Q: The target is the molybdopterin synthase sulfur carrier subunit from Chloracidobacterium: MTVSTRLDIAVFGQCRALIGQPTASVQVSVPTTAAAVLAAVCRQYPQLAPFEGSLLVAVNEEYARPDTPIRAGDDVAVFPPIAGG

The starting binder is a nanobody, numbered sequentially rather than by an antibody scheme: QVQLVESGGGLVQAGGSLRLSCAASGLTFSTYTMAWFRRAPGKEREFVAAISSSGGSTYYADSVKGRFTISRDHAKNTVSLQMNSLRPEDTAVYYCAAVEEPFKNMLRMAFFYDYWGQGTRVTVSA

Predicted structure:
């Protein structure tokens, strides 16, 4: 069973610069996956679309795989890969 | 220009103590959450501790709880890490990090922090 909800996703690094704000707000049906959320972010914020293949997702302060589940209430972040960091 | 400069690293025997300090400049210290991370050889950078901008909240990795204490001094623009009961597995380069007003208490991953120091080496011998 899925439920449509609005997720506020923290963005970091160049993602923040490209969209001009610290969060991306997207409407998604949960439960979903990290890959699906990233795709939704890139559709809502086209400035990020060229980078979709390299952007990373964290869920609840852990690095996500593309198939990592995302549910309502999860803390989600999107960020570019960083040398060193 | 923002600068974070760590100091206080060195060689210490297991069971000993060290106090690390991080001097911050070029930022409004009172609005920044400060953190310590560490990187052991061949490993990823790992969260150690964080302290809120007010100093009212502190956060620790499970591996250091009860042994390490993070504190901040707003008059001196410094954050410190008191490390007690040191173990060989605490051997690492320790980094100071800063972020202004973190989103949703996102404190435990390196990518959450905007500014970083160069690191100070801590070696704990058996």
């Amino acid at each position: 069973m899925t439920v449509s909800t609005r997720l506020d996703i923290a963005v970091f690094g160049q993602c923040r610069a490209l969209i001009g704000q610290p969060t991306a707000s997207v409407q998604v049906s949960v439960p979903t996956t990290a890959a699906a959320v990233l795709a939704a972010v890139c559709r809502q914020y086209p400035q990020l679309a060229p980078f979709e293949g390299s952007l990373l997702v964290a869920v609840n302060e852990e690095y996500a795989r593309p198939d990592t589940p995302i549910r309502a209430g999860d803390d989600v972040a999107v960020f570019p890969p960083i040398a060193g960091g | 220009q923002v600068q974070l400069v760590e100091s206080g690293g060195g060689l210490v025997q297991a069971g000993g103590s060290l106090r690390l300090s991080c001097a911050a400049s070029g930022l409004t210290f009172s609005t920044y959450t400060m953190a310590w991370f560490r990187r052991a050889p061949g490993k990823e950078r790992e969260f150690v501790a964080a302290i809120s901008s007010s100093g009212g909240s502190t956060y620790y990795a499970d591996s250091v709880k009860g042994r390490f204490t993070i504190s901040r001094d707003h008059a001196k623009n410094t954050v410190s890490l008191q490390m007690n009961s040191l173990r060989p597995e605490d051997t690492a380069v320790y980094y100071c990090a800063a972020v202004e007003e973190p989103f949703k208490n996102m404190l435990r991953m390196a990518f959450f922090y905007d500014y970083w120091g160069q690191g100070t080496r801590v070696t704990v011998s058996a």

How does it sit on the target?

A: All structures and binding effects here are computed predictions, not measurements. The binder engages almost entirely through CDR3. Its F103 and M106 lie against the target's strands, K104 forms a salt bridge with target D75, and the L107 and R108 backbones hydrogen-bond to target E61. Binder M109, F111 and F112 cover a surface that includes target F12, Y63 and F79. In the framework, R45 hydrogen-bonds to the target's G85 backbone.

Q: Besides its backbone bond, binder R108 rests against target E61. Were the binder to carry R108N, how would it fare?

A: Likely worse than the reference, meaning the best design so far. No reliable pose emerges, but shortening the side chain and removing its charge may matter beside a glutamate.

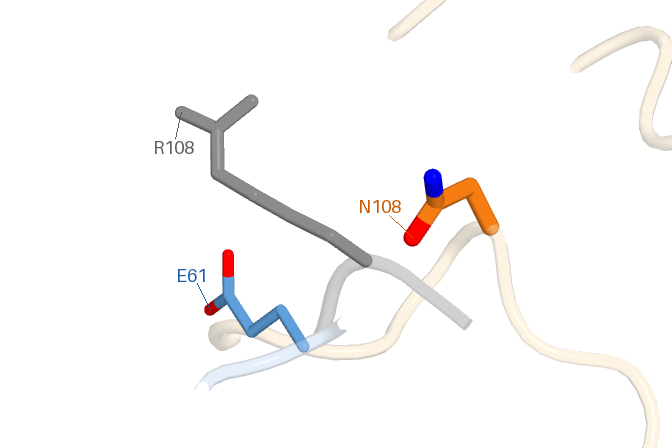
R108N beside target E61, with the old side chain gray, the new one orange and target residues blue. Each close-up shows one of several predicted models, with close polar atoms joined by dashes; the text goes by what most predictions agree on, which may be fewer bonds.

Q: Does R108Q, at that same contact with target E61, lose affinity?

A: Yes, predicted affinity is lost, and the placement is uncertain. Glutamine reaches farther than asparagine, but a longer neutral amide apparently cannot stand in for arginine.

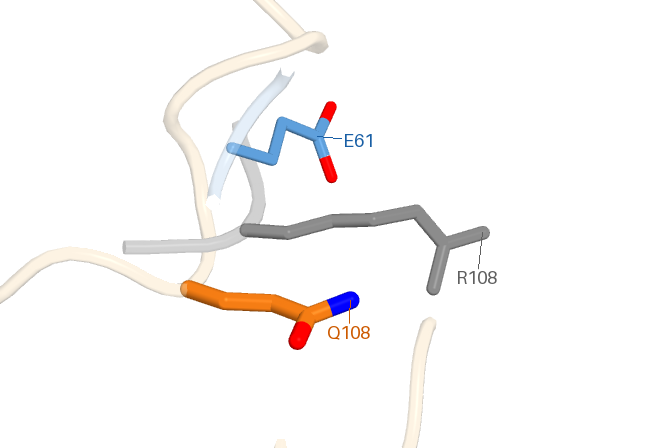
R108Q beside target E61.

Q: Binder M109 nestles against target A58, E61, E62 and Y63. Describe how the M109G variant binds.

A: It is predicted to bind more weakly than the reference. Its contacts cannot be assigned, though glycine presumably leaves empty the space methionine fills.

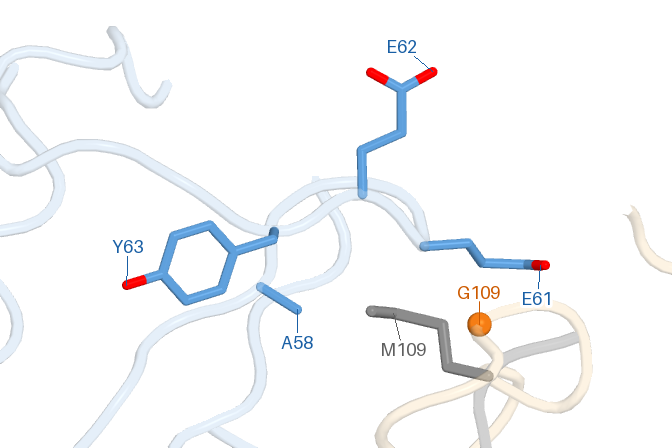
M109G with target A58, E61, E62 and Y63.

Q: Binder M106 touches target A10 and D75. Evaluate the effect of M106V on affinity.

A: Computed affinity decreases, with no dependable pose. Valine is still hydrophobic, but it is shorter and branches near the backbone, so it may lack the reach.

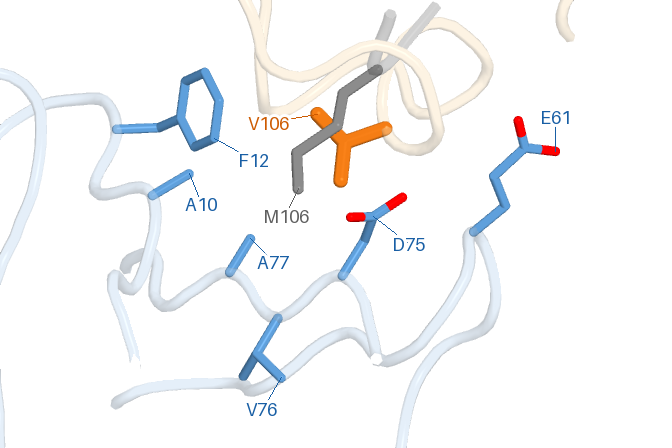
M106V with target A10, F12, E61, D75, V76 and A77.

Q: What happens if we go with M109H, where methionine meets target A58 and E61 through Y63?

A: Predicted binding gets weaker. The geometry is unresolved, but a rigid, polar ring may fit less well than a flexible, nonpolar chain.

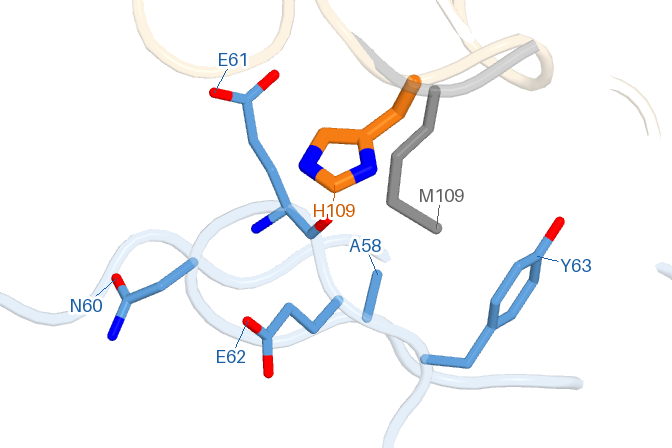
M109H laid onto the earlier design's pose, with target A58, N60, E61, E62 and Y63.

Q: How would the binder fare with R108L, replacing the arginine against target E61?

A: Likely worse than the reference. There is no trustworthy pose, but hydrophobic bulk alone seems insufficient here.

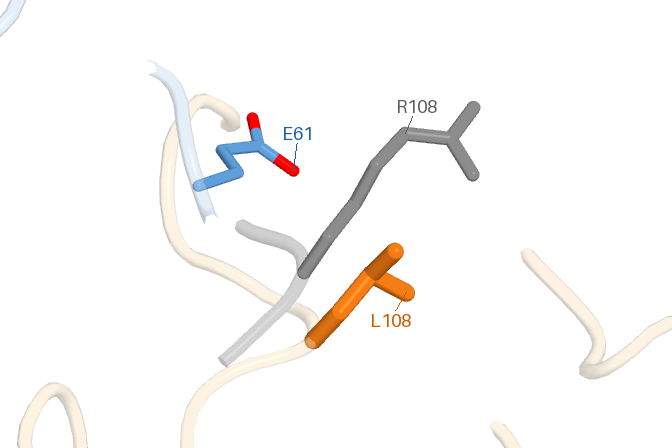
R108L beside target E61.

Q: Binder F112 contacts target F12 and E61. Does F112K lose affinity?

A: No, predicted affinity is roughly preserved, and the reference stays. K112 still touches target F12, but the pose shifts. Binder E101 gains a salt bridge to target R16, R39 a hydrogen bond to the target's G85 backbone, and M106 a backbone bond to target E61. Meanwhile, binder F103 leaves target A10 and T23, and K104 loses its salt bridge. These changes may cancel out.

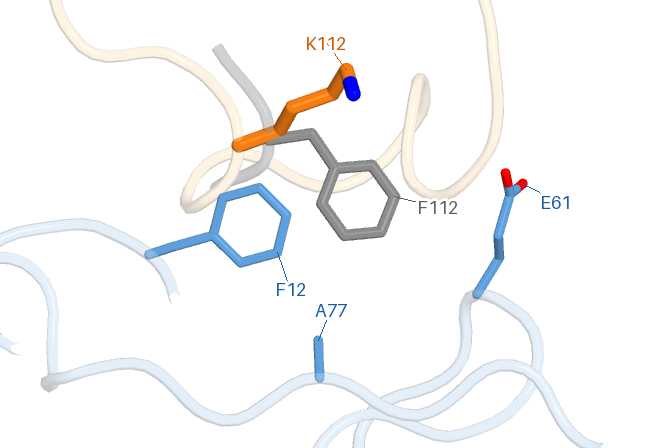
F112K with target F12, E61 and A77.

Q: Binder F111 lies against target Y63, F79 and I82, and R108 against target E61. Describe how a variant with both R108N and F111W binds.

A: It is expected to bind more weakly than the reference, and cannot be placed with confidence. R108N is unfavorable alone, so the tryptophan's own effect is unknown.

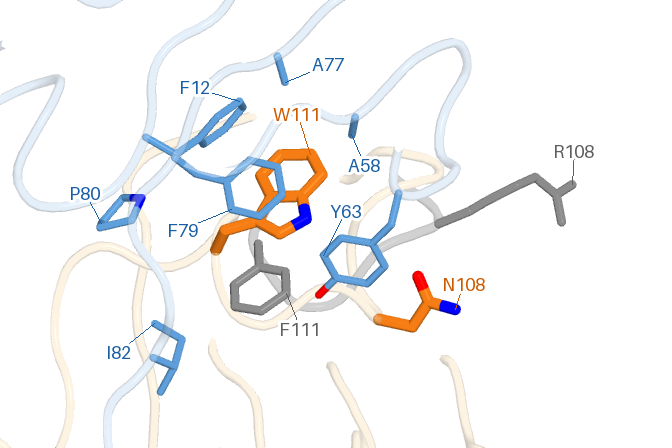
F111W and R108N with target F12, A58, Y63, A77, F79, P80 and I82.

Q: Evaluate R108A, which leaves a methyl group where arginine meets target E61.

A: Predicted affinity decreases, again without a settled pose. Every replacement tried here could supply the backbone bond, so arginine's length and positive charge probably matter near this acidic loop.

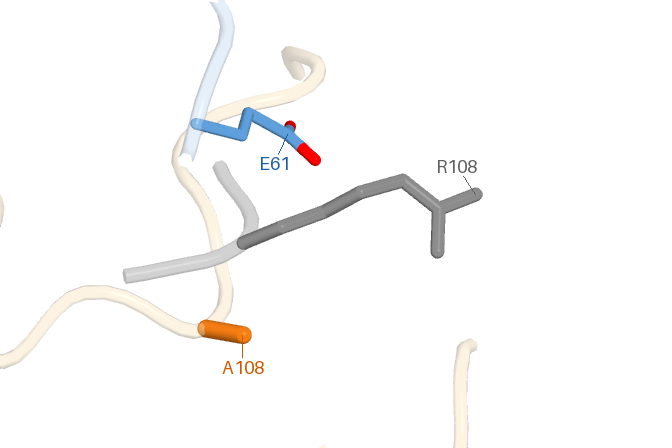
R108A beside target E61.

Q: Binder E101 has no consistent target contact, while F111 touches target Y63, F79 and I82. What happens with E101R and F111I together?

A: Predicted binding improves, and this becomes the reference. R101 also lacks a steady partner, while I111 keeps target F79 and I82 and trades Y63 for F12. Isoleucine may fit better, or the charge reversal may suit the target's acidic residues, but neither replacement can be credited alone.

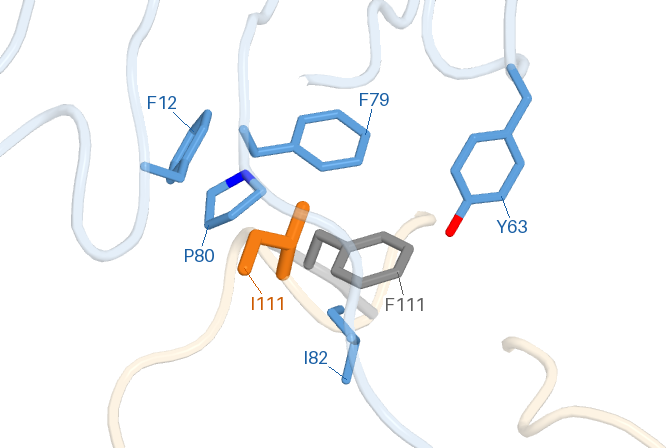
F111I with target F12, Y63, F79, P80 and I82.

Q: Binder L107 bonds to target E61 through its backbone. Were the new reference to carry L107V, how would it fare?

A: Likely better, and V107 is carried forward. The same bond persists, so the contacts do not explain the gain. Valine's branching might help shape the loop.

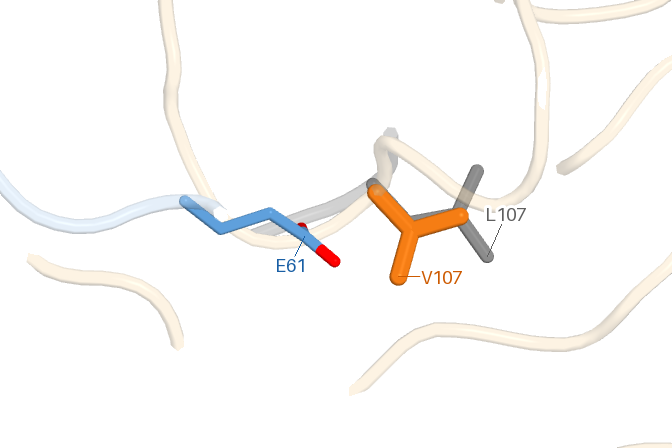
L107V beside target E61.

Q: Binder I111 now sits against target F12, F79 and I82. Does I111N lose affinity?

A: No, it makes a large predicted gain and becomes the reference. N111 touches target Y63, F79 and I82, and hydrogen-bonds to Y63 and the P80 backbone. Binder P102 and M106 also gain contact with target F12, and the E100 backbone bonds to target R16. The small amide probably satisfies polar groups in this largely hydrophobic patch that isoleucine cannot.

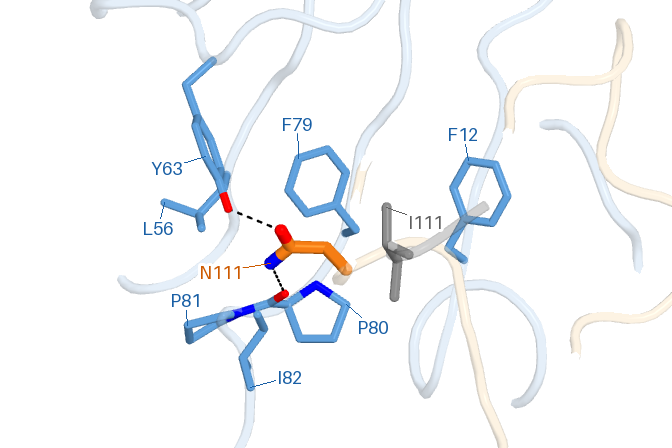
I111N with target F12, L56, Y63, F79, P80, P81 and I82.

Q: Binder F103 covers target D8, A10 and T23. Describe how the F103K variant binds.

A: It is modelled as binding more weakly than the reference. K103 keeps target A10 and hydrogen-bonds to the D8 backbone. Binder M106 trades target E61 for V76, M109 loses target E62, and K104 loses its salt bridge to target D75. Lysine may cover this strand surface poorly and unsettle its neighbors.

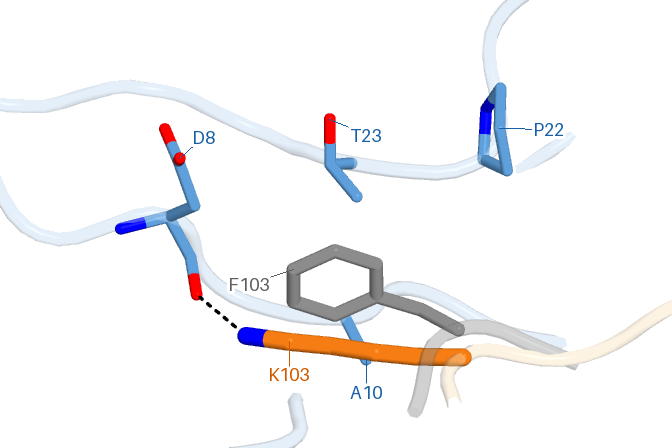
F103K with target D8, A10, P22 and T23.

Q: Evaluate M109N, at the methionine lying against target A58, E61, E62 and Y63.

A: Computed affinity decreases sharply, and no convincing pose remains. Together with glycine and histidine, this suggests the site needs a long, flexible, nonpolar side chain.

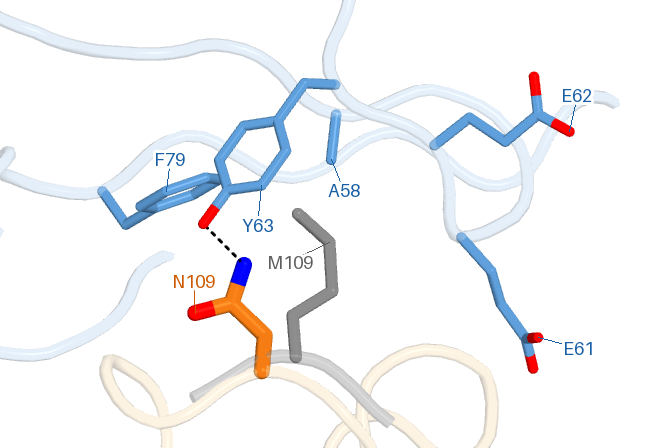
M109N with target A58, E61, E62, Y63 and F79.

Q: What happens if we go with F103P, replacing the aromatic ring over target D8, A10 and T23?

A: Predicted binding is roughly unchanged, so the reference keeps F103. Proline touches target A10, F12, P22 and T23. Unlike lysine, it may preserve enough nonpolar coverage, which suggests aromaticity is dispensable here.

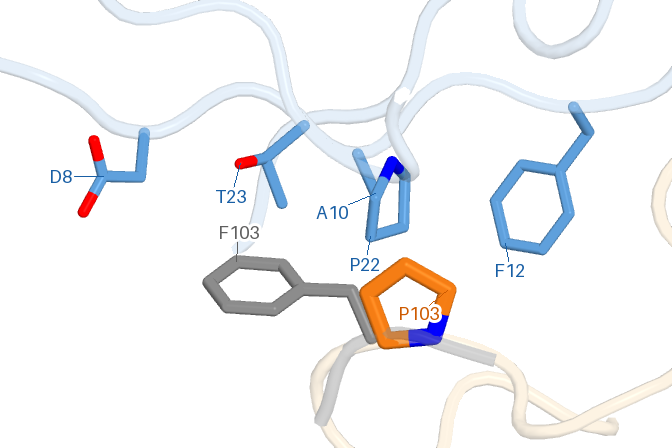
F103P with target D8, A10, F12, P22 and T23.

Q: Binder E100 makes a backbone hydrogen bond to target R16. How would E100R fare?

A: Likely worse than the reference. That bond survives, but binder M106 loses contact with target E61. A positive charge near target R16 may be repelled.

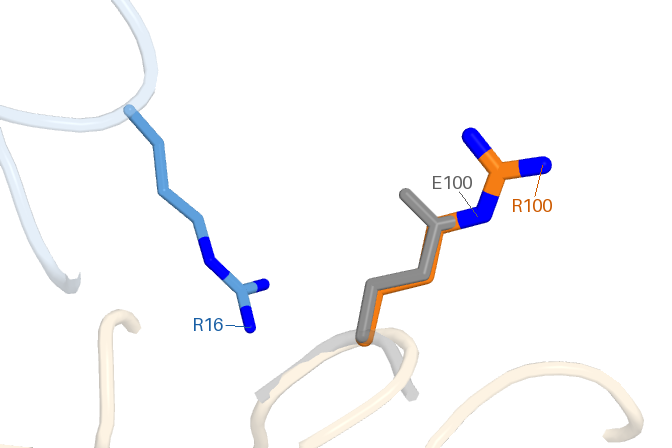
E100R beside target R16.

Q: Which design ranks best overall?

A: The one carrying E101R, L107V and F111N, which is predicted to bind far better than the start: QVQLVESGGGLVQAGGSLRLSCAASGLTFSTYTMAWFRRAPGKEREFVAAISSSGGSTYYADSVKGRFTISRDHAKNTVSLQMNSLRPEDTAVYYCAAVERPFKNMVRMANFYDYWGQGTRVTVSA

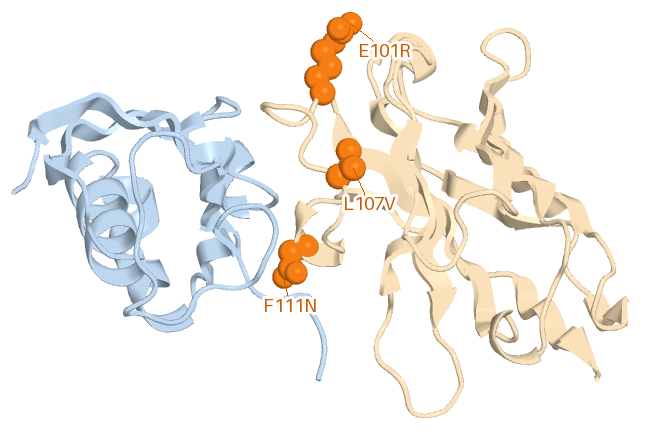
The whole final complex, with the target pale blue, the binder pale orange and side chains that differ from the start as orange spheres.

Q: What does this target want from a binder?

A: The predictions favor a CDR3 that holds target E61 through the backbone at 107 and 108, with valine and arginine there, flanked by flexible methionines at 106 and 109. At 111 they favor asparagine, which hydrogen-bonds to target Y63 and the P80 backbone while resting on F79 and I82. Around that core, they favor a nonpolar ring at 103 and retain K104 opposite target D75. Position 112 contacts target F12 as phenylalanine or, with a shifted pose, as lysine.

They argue against shorter, neutral residues at 108, glycine or polar residues at 109, valine at 106, lysine at 103, and arginine at 100 near target R16.